Client: How does a nanobody grip a site that mixes exposed tryptophans and aliphatic side chains with polar threonines and open backbone? The greasy parts want covering, while any polar group that gets buried needs a partner.

My target is thioredoxin from Enterobacterales: MSELKKYDENNFCEIERYSGVSVVRLYADWCAPCRQSDVFFREFARQLPEDIRTGVVNVILAPTLTWKYDIASIPVTLFFRQGQLVKRAYGPKSISELSRDLMGAKDQQAYH

The starting nanobody is: QVQLVESGGGLVQAGDSLRLSCAASGLTIPFTAEGWFRQAPGREREFVASIFGDDVATYGTDSVKGRFAISRDNAKNTMYLQMNSLKPEDTAVYYCAARYIGSPNHFQSYWGQGTQVTVSS

Predicted starting complex, target first:
């Protein structure tokens, strides 16, 4: 299985500069609900078109991103459109839940 | 009990500099990260800057990045925000903050009471 791209404080600007849609999951290794839902996010991401960027962030290695994006808990899936955060989906999520969240994020207008 | 105390705010003219300080006390374990937020009246609280370890800084906007610098003095257990070339839009209450990330459902955050920065044109 292809590994998802790992983002941290040094390279997260790639998400913030992308003009399309990005989907990023935040986790920690000791987080049991993160581990339990990891397979669903990986399968969800595998199914996406190449023009949707996907990746993961280990919050212990990138804690300041949790403040920048006002993150309250993990796991959380962040949906970006045109480099702007449009949705935080908290909790372990099924593939169908993630797909519904993605469709909602694609339909939202960016607020400037 | 963890306490964060800001100092260094005030009224200044556009183009001036200020240095904010945040002194921490009551720690039993090191914070995962420390940072600054600001809130102007009628607006949402806004991320300004944070520091991870001694030297990994993150800034909220390009305007802030070019003018503000976050740093830490571990010997004094104090975090600083150097604010240069201040503009009226920088007027806000500035809060220092710290975070422990120790459980999946509870990110422990600590906030100071805030210090007012007012920049007149």
């Amino acid at each position: 299985m292809s590994e998802l791209k790992k983002y941290d404080e040094n390279n997260f600007c790639e998400i913030e500069r992308y003009s399309g849609v990005s989907v990023v999951r935040l986790y920690a290794d000791w987080c049991a609900p993160c581990r339990q839902s990891d397979v669903f996010f990986r399968e969800f991401a595998r199914q996406l078109p190449e023009d949707i960027r996907t990746g993961v962030v280990n919050v212990i290695l990138a804690p300041t991103l949790t403040w920048k994006y006002d993150i309250a808990s993990i796991p959380v899936t962040l949906f970006f459109r045109q480099g702007q955060l449009v949705k935080r989906a908290y909790g372990p999520k099924s593939i169908s839940e993630l797909s519904r969240d993605l469709m909602g994020a694609k339909d939202q207008q960016a607020y400037h | 009990q963890v306490q964060l105390v800001e100092s260094g705010g005030g009224l200044v003219q556009a183009g001036d500099s200020l240095r904010l300080s945040c002194a921490a006390s009551g720690l039993t374990i090191p914070f995962t990260a420390e940072g600054w937020f600001r809130q102007a009246p009628g607006r949402e609280r806004e991320f300004v800057a944070s520091i991870f370890g001694d030297d990994v800084a993150t800034y909220g906007t390009d305007s802030v990045k070019g003018r503000f610098a976050i740093s830490r003095d571990n010997a004094k257990n104090t975090m600083y925000l150097q604010m240069n070339s201040l503009k009226p839009e920088d007027t806000a209450v500035y809060y220092c903050a710290a975070r422990y990330i120790g459980s999946p459902n509870h990110f422990q955050s600590y906030w100071g009471q805030g210090t007012q920065v007012t920049v007149s044109s």

Consultant: All structures here are computed, as is every verdict on whether a swap strengthens, weakens or maintains binding; nothing is measured. Numbering runs sequentially along each chain, without an antibody scheme. Swaps are always in the binder, and each design is compared with the template, the best one so far.

Client: Would I51->L outcompete the starting template?

Consultant: Plausibly not; they are predicted to be evenly matched. Neither isomer makes lasting contact with the target from this CDR2 position, so I51 stays.

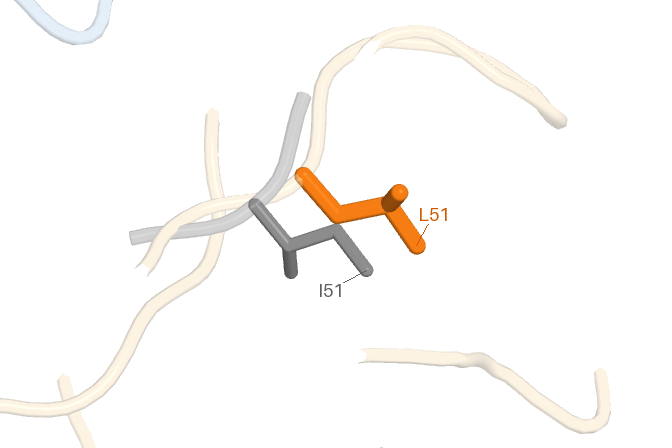
I51->L, with no target residue near enough to draw; close-ups show old side chains in gray, new ones in orange and target residues in blue. Dashes in these pictures mark polar contacts in a single prediction; the text goes by what most predictions agree on, which may be fewer bonds.

Client: Does R99->S hold the target more tightly?

Consultant: Seemingly not; its predicted grip loosens. R99, in CDR3, lies against the target's W67 and hydrogen-bonds to its T66 and the backbone of I71. Serine is probably too short to do that work, and the variant has no reliable pose. R99 stays.

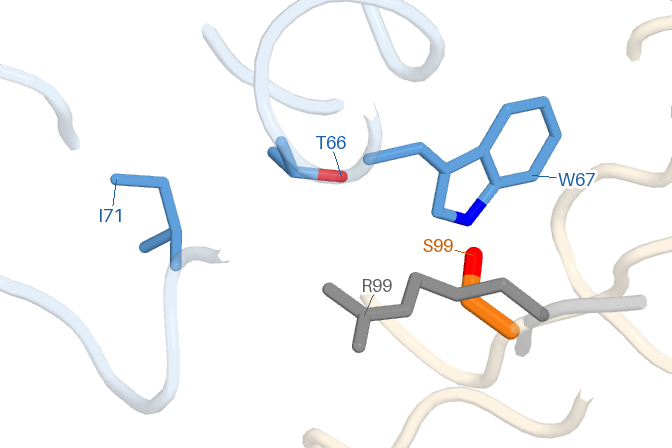
R99->S with the target's T66, W67 and I71.

Client: Does A33->K retain less affinity than the template?

Consultant: Yes, less is predicted. A33, in CDR1, rests on the target's P63, whereas the lysine variant cannot be placed with confidence. A long, charged side chain may fit poorly against that nonpolar ring. We keep alanine.

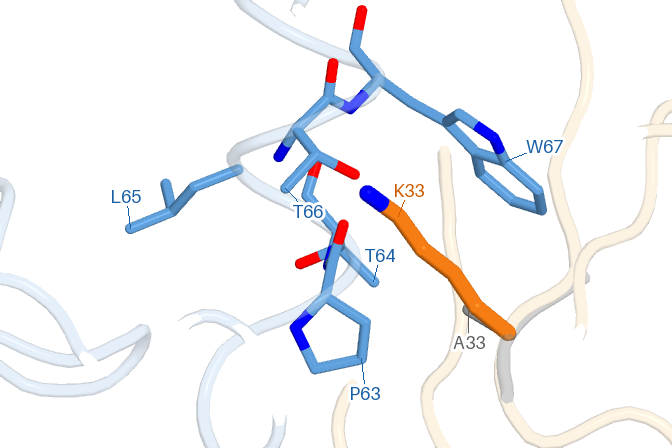
A33->K, laid onto the earlier pose, with target residues P63 through W67.

Client: Quick check on I101->L: gain, loss or wash?

Consultant: A predicted gain. This CDR3 residue trades the target's I60 for W30 and I74, perhaps because moving the branch outward suits that hydrophobic patch. The binder's P104 gives up both residues, including a backbone hydrogen bond to I74. Meanwhile, binder F31, T58 and N105 pick up target I60, K68 and C31, respectively. L101 enters the template.

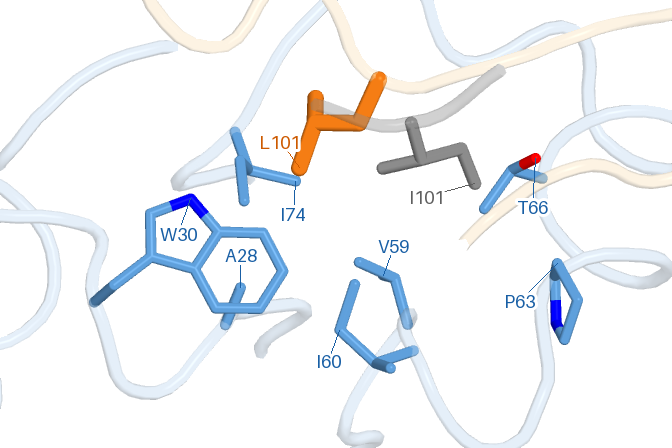
I101->L with target residues including W30, I60 and I74.

Client: Would S109->D beat the template?

Consultant: Yes, the prediction says it would. Serine only grazes the target's W67, while aspartate settles against it. The binder's R99 adds a hydrogen bond to the target's T66 backbone, and binder T32 and T58 meet target P63 and T64, though F31 leaves the interface. The carboxylate may help organize this part of CDR3. D109 carries forward.

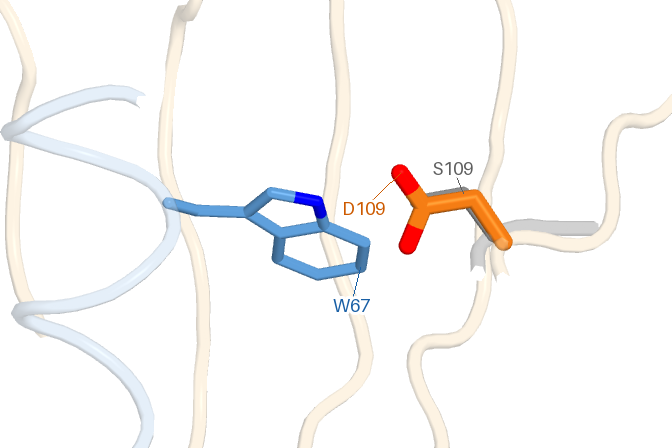
S109->D beside the target's W67.

Client: Do I51->R and R99->Y together tighten the hold?

Consultant: Seemingly not; the modelled grip is far looser, with no dependable pose. I51 only brushes the target's T64, but R99 bonds to T66 and I71, an arrangement tyrosine is unlikely to reproduce. That makes position 99 the suspect, though the pair cannot be separated. Neither is kept.

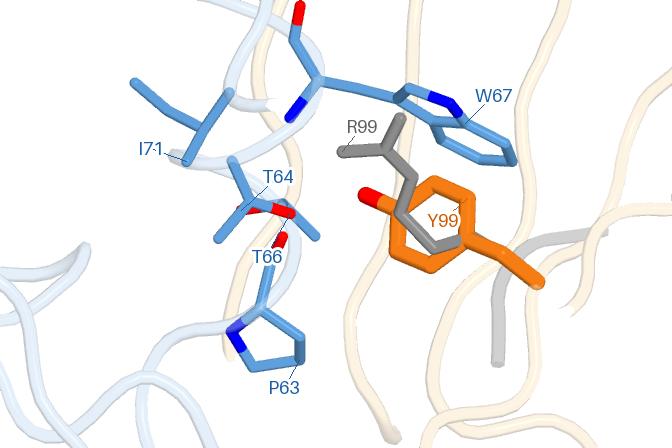
R99->Y, laid onto the earlier pose, with target residues including T66, W67 and I71.

Client: Does R99->K with D109->S retain less affinity?

Consultant: Yes, far less is predicted, and the pose is uncertain. Lysine preserves the charge but lacks the flat guanidinium that can bridge the target's T66 and I71. Serine also undoes the earlier gain beside the target's W67, so lysine cannot take all the blame. The template stands.

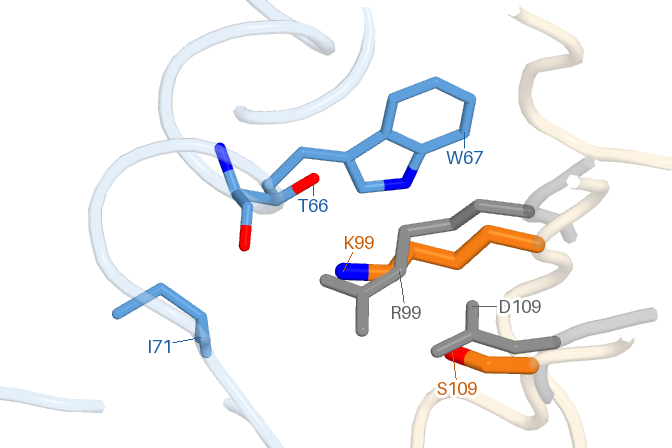
R99->K and D109->S with the target's T66, W67 and I71.

Client: And R99->W: gain, loss or wash?

Consultant: A large predicted loss, with no trustworthy pose. Tryptophan offers a broad surface to the target's W67, but its rigid indole probably cannot replace arginine's bonds to T66 and I71. Arginine remains.

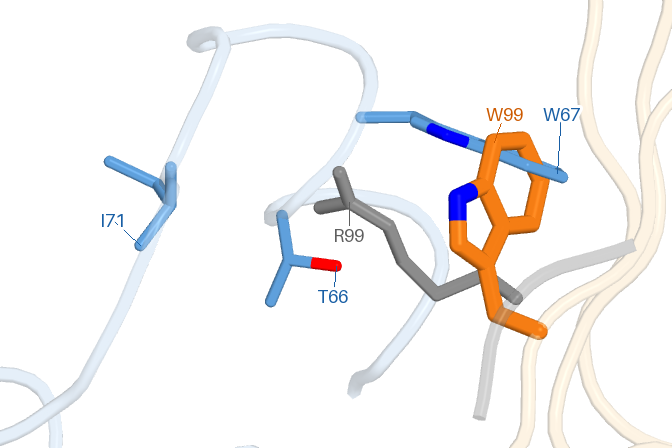
R99->W, laid onto the earlier pose, with the target's T66, W67 and I71.

Client: Would D54->V plus P104->M outcompete the template?

Consultant: Yes, plausibly, going by the prediction. The pair removes a charge from CDR2 and a rigid proline from CDR3. Neither position touches the target consistently before or after, so the contacts do not explain the gain. Both swaps carry forward.

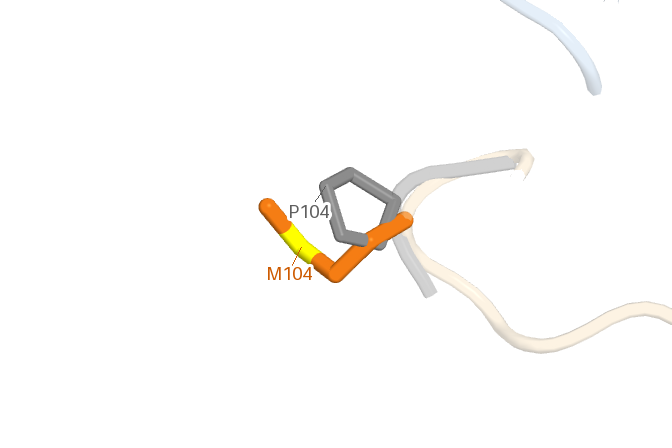
P104->M, with no target residue near enough to draw.

Client: Does M104->S with N105->L hold on more tightly?

Consultant: Seemingly yes, in the model. Position 104 stays clear of the target. N105 already touches the target's C31 and I74 and pairs with the I74 backbone; leucine keeps all that and adds W30 and P33. A nonpolar side chain plausibly suits this patch better than an amide, although neither swap is isolated. Both join the template.

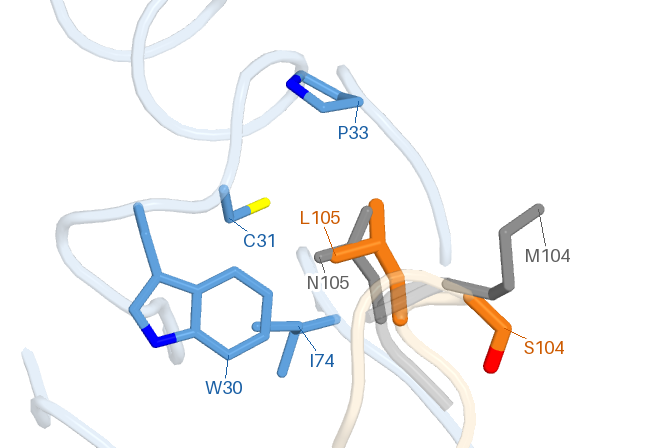
N105->L and M104->S with the target's W30, C31, P33 and I74.

Client: Does F52->T retain less affinity?

Consultant: Yes, it is expected to. This CDR2 phenylalanine covers the target's L61 and P63, while threonine reaches only P63. The binder's S50 gains a hydrogen bond to target T64, and its F47 moves from target K68 to T64, but that apparently does not repay the lost coverage here. F52 stays.

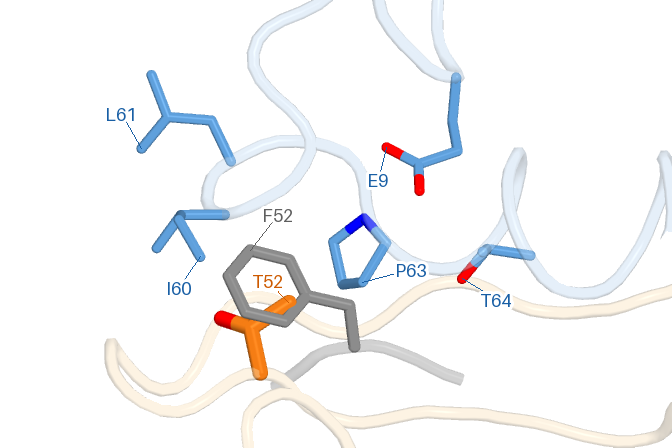
F52->T with target residues including L61, P63 and T64.

Client: What about T32->I, A33->V and F52->T together: gain, loss or wash?

Consultant: A computed gain. I32 keeps the contact with the target's P63, and V33 extends from P63 to W67. T52 again gives up target L61, with binder S50 bonding to target T64. Since F52->T loses alone, the larger nonpolar CDR1 side chains seem to compensate for it or complement it, though their shares are unknown. The template takes all three.

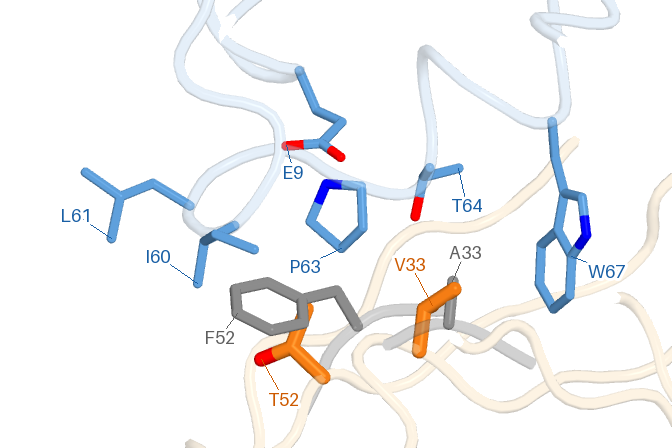
F52->T and A33->V with target residues including L61, P63, T64 and W67.

Client: Would A98->S with L105->A win against the template?

Consultant: No, it is predicted to lose. Position 98 only skims the target's W67 either way. A105 keeps the backbone pairing with target I74 but no longer reaches C31 or P33, and the binder's L101 slips off I74. Reduced hydrophobic coverage is the likelier cause. Both swaps are dropped.

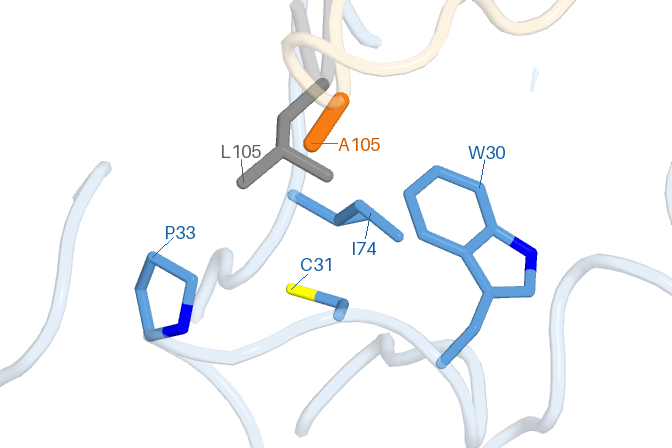
L105->A with the target's W30, C31, P33 and I74.

Client: Do R99->E and L105->Y give a tighter grip?

Consultant: Seemingly not; it is predicted to be much weaker. Y105 touches the same target residues as leucine. E99 hydrogen-bonds to the target's T66 and W67 but loses the backbone bonds to T66 and I71. A carboxylate cannot donate to carbonyl oxygens, which may explain the loss, though tyrosine could contribute. Neither is adopted.

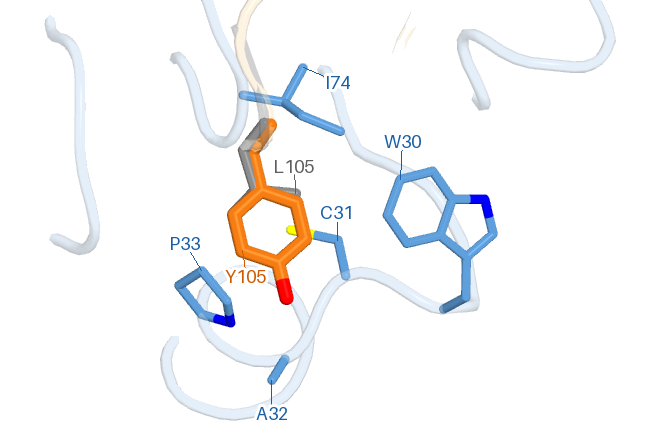
L105->Y with target residues including W30, C31, P33 and I74.

Client: Does combining V33->Y, T52->V and L105->F leave less affinity?

Consultant: Yes, far less in the prediction. Y33 adds hydrogen bonds to the target's T66 and P63 backbone, and F105 preserves leucine's contacts. But V52 and the binder's I32 both leave target P63, binder S50 loses its bond to target T64, and binder F107 loses its packing against target A72. Tyrosine's bulk may displace its neighbors, but no swap is isolated. The template is unchanged.

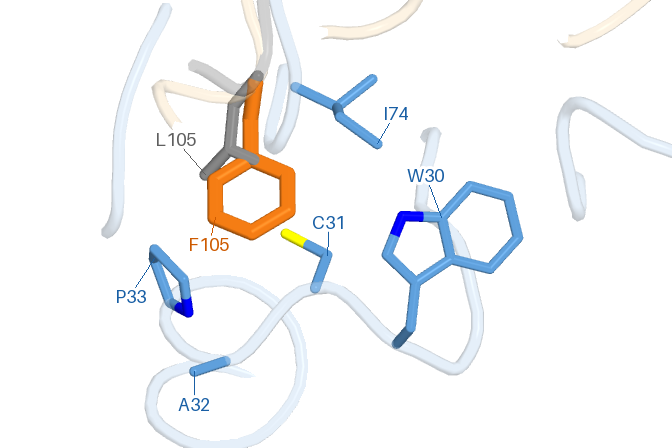
L105->F with target residues including W30, C31, P33 and I74.

Client: Quick check on V56->G: gain, loss or wash?

Consultant: Gain, as modelled. Neither residue holds a contact with the target. However, the binder's V54 and Y59 now meet target I60 and E9, respectively, while binder T58 leaves target T64. Glycine's flexibility may let CDR2 settle differently. G56 goes into the template.

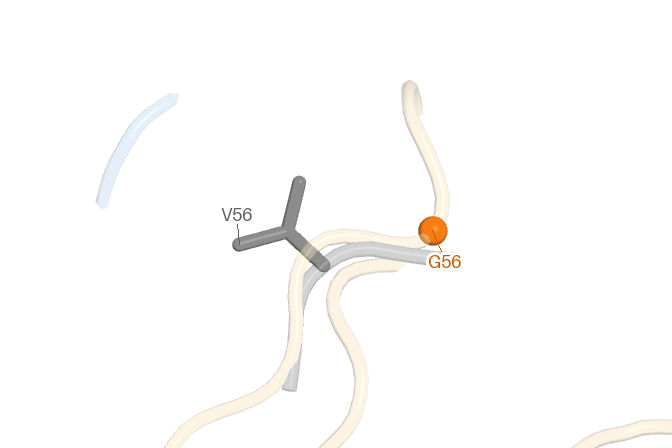
V56->G, with no target residue near enough to draw.

Client: Would S103->I outcompete the template?

Consultant: Plausibly not; the computed contest is about even. Both side chains only graze the target's W30 from CDR3, so the extra hydrophobic surface apparently finds little to cover. S103 stays.

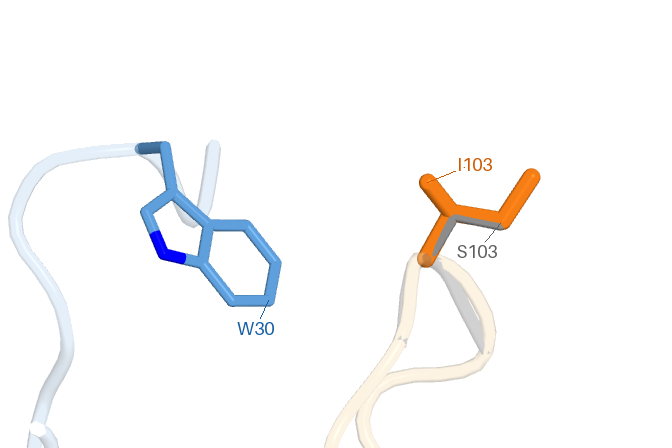
S103->I beside the target's W30.

Client: Does R99->F hold on more tightly?

Consultant: Seemingly not; its predicted grip loosens greatly. Phenylalanine lies against the target's T66 and W67 but cannot hydrogen-bond to T66 or I71. The binder's D109 also loses its hydrogen bond to target W67. Filling the space appears insufficient without the polar bonds, so R99 is kept.

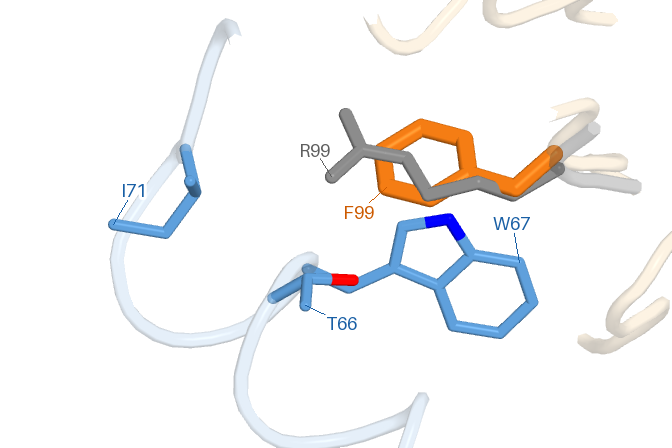
R99->F with the target's T66, W67 and I71.

Client: Does V33->A with T52->S retain less affinity?

Consultant: Yes, much less is expected. A33 still touches the target's P63 and W67, though with a smaller side chain, while S52 leaves P63 and only brushes I60. Trimming both probably leaves the proline poorly covered. Neither swap is kept.

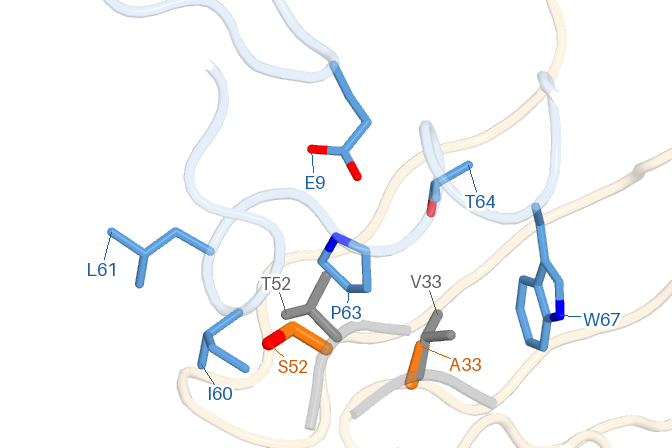
V33->A and T52->S with target residues including I60, P63 and W67.

Client: Which design comes out best overall?

Consultant: The template that gained G56. It is predicted to bind far better than the start, with a confidently modelled interface. It carries T32->I, A33->V, F52->T, D54->V, V56->G, I101->L, P104->S, N105->L and S109->D.

Its sequence is: QVQLVESGGGLVQAGDSLRLSCAASGLTIPFIVEGWFRQAPGREREFVASITGVDGATYGTDSVKGRFAISRDNAKNTMYLQMNSLKPEDTAVYYCAARYLGSSLHFQDYWGQGTQVTVSS

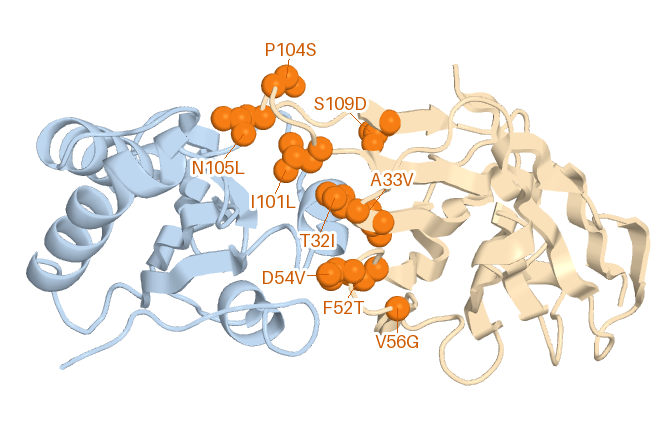
The final complex, with the target pale blue, the binder pale orange and side chains that differ from the start as orange spheres.

Client: So what does this target want from a binder?

Consultant: Above all, the predictions favor arginine at binder position 99, lying against the target's W67 and bonding to T66 and the backbones of T66 and I71. They also favor aspartate at 109, which hydrogen-bonds to that same tryptophan.

Around the target's W30 and I74, they favor leucines at 101 and 105, the latter also covering C31 and P33 and pairing with the I74 backbone. The binder's F107 spans target I71 to I74, although no swap tests it.

Around the target's P63, they favor compact, branched side chains as a set: I32, V33 and T52, with binder S50 bonding to target T64. Nearby, glycine is preferred at 56.

The predictions argue against replacing R99, putting lysine at 33, or shrinking F52 without the accompanying CDR1 swaps. Designs with tyrosine at 33, alanine or an aromatic at 105, or 33 and 52 trimmed together also fare worse, though each involves several swaps at once.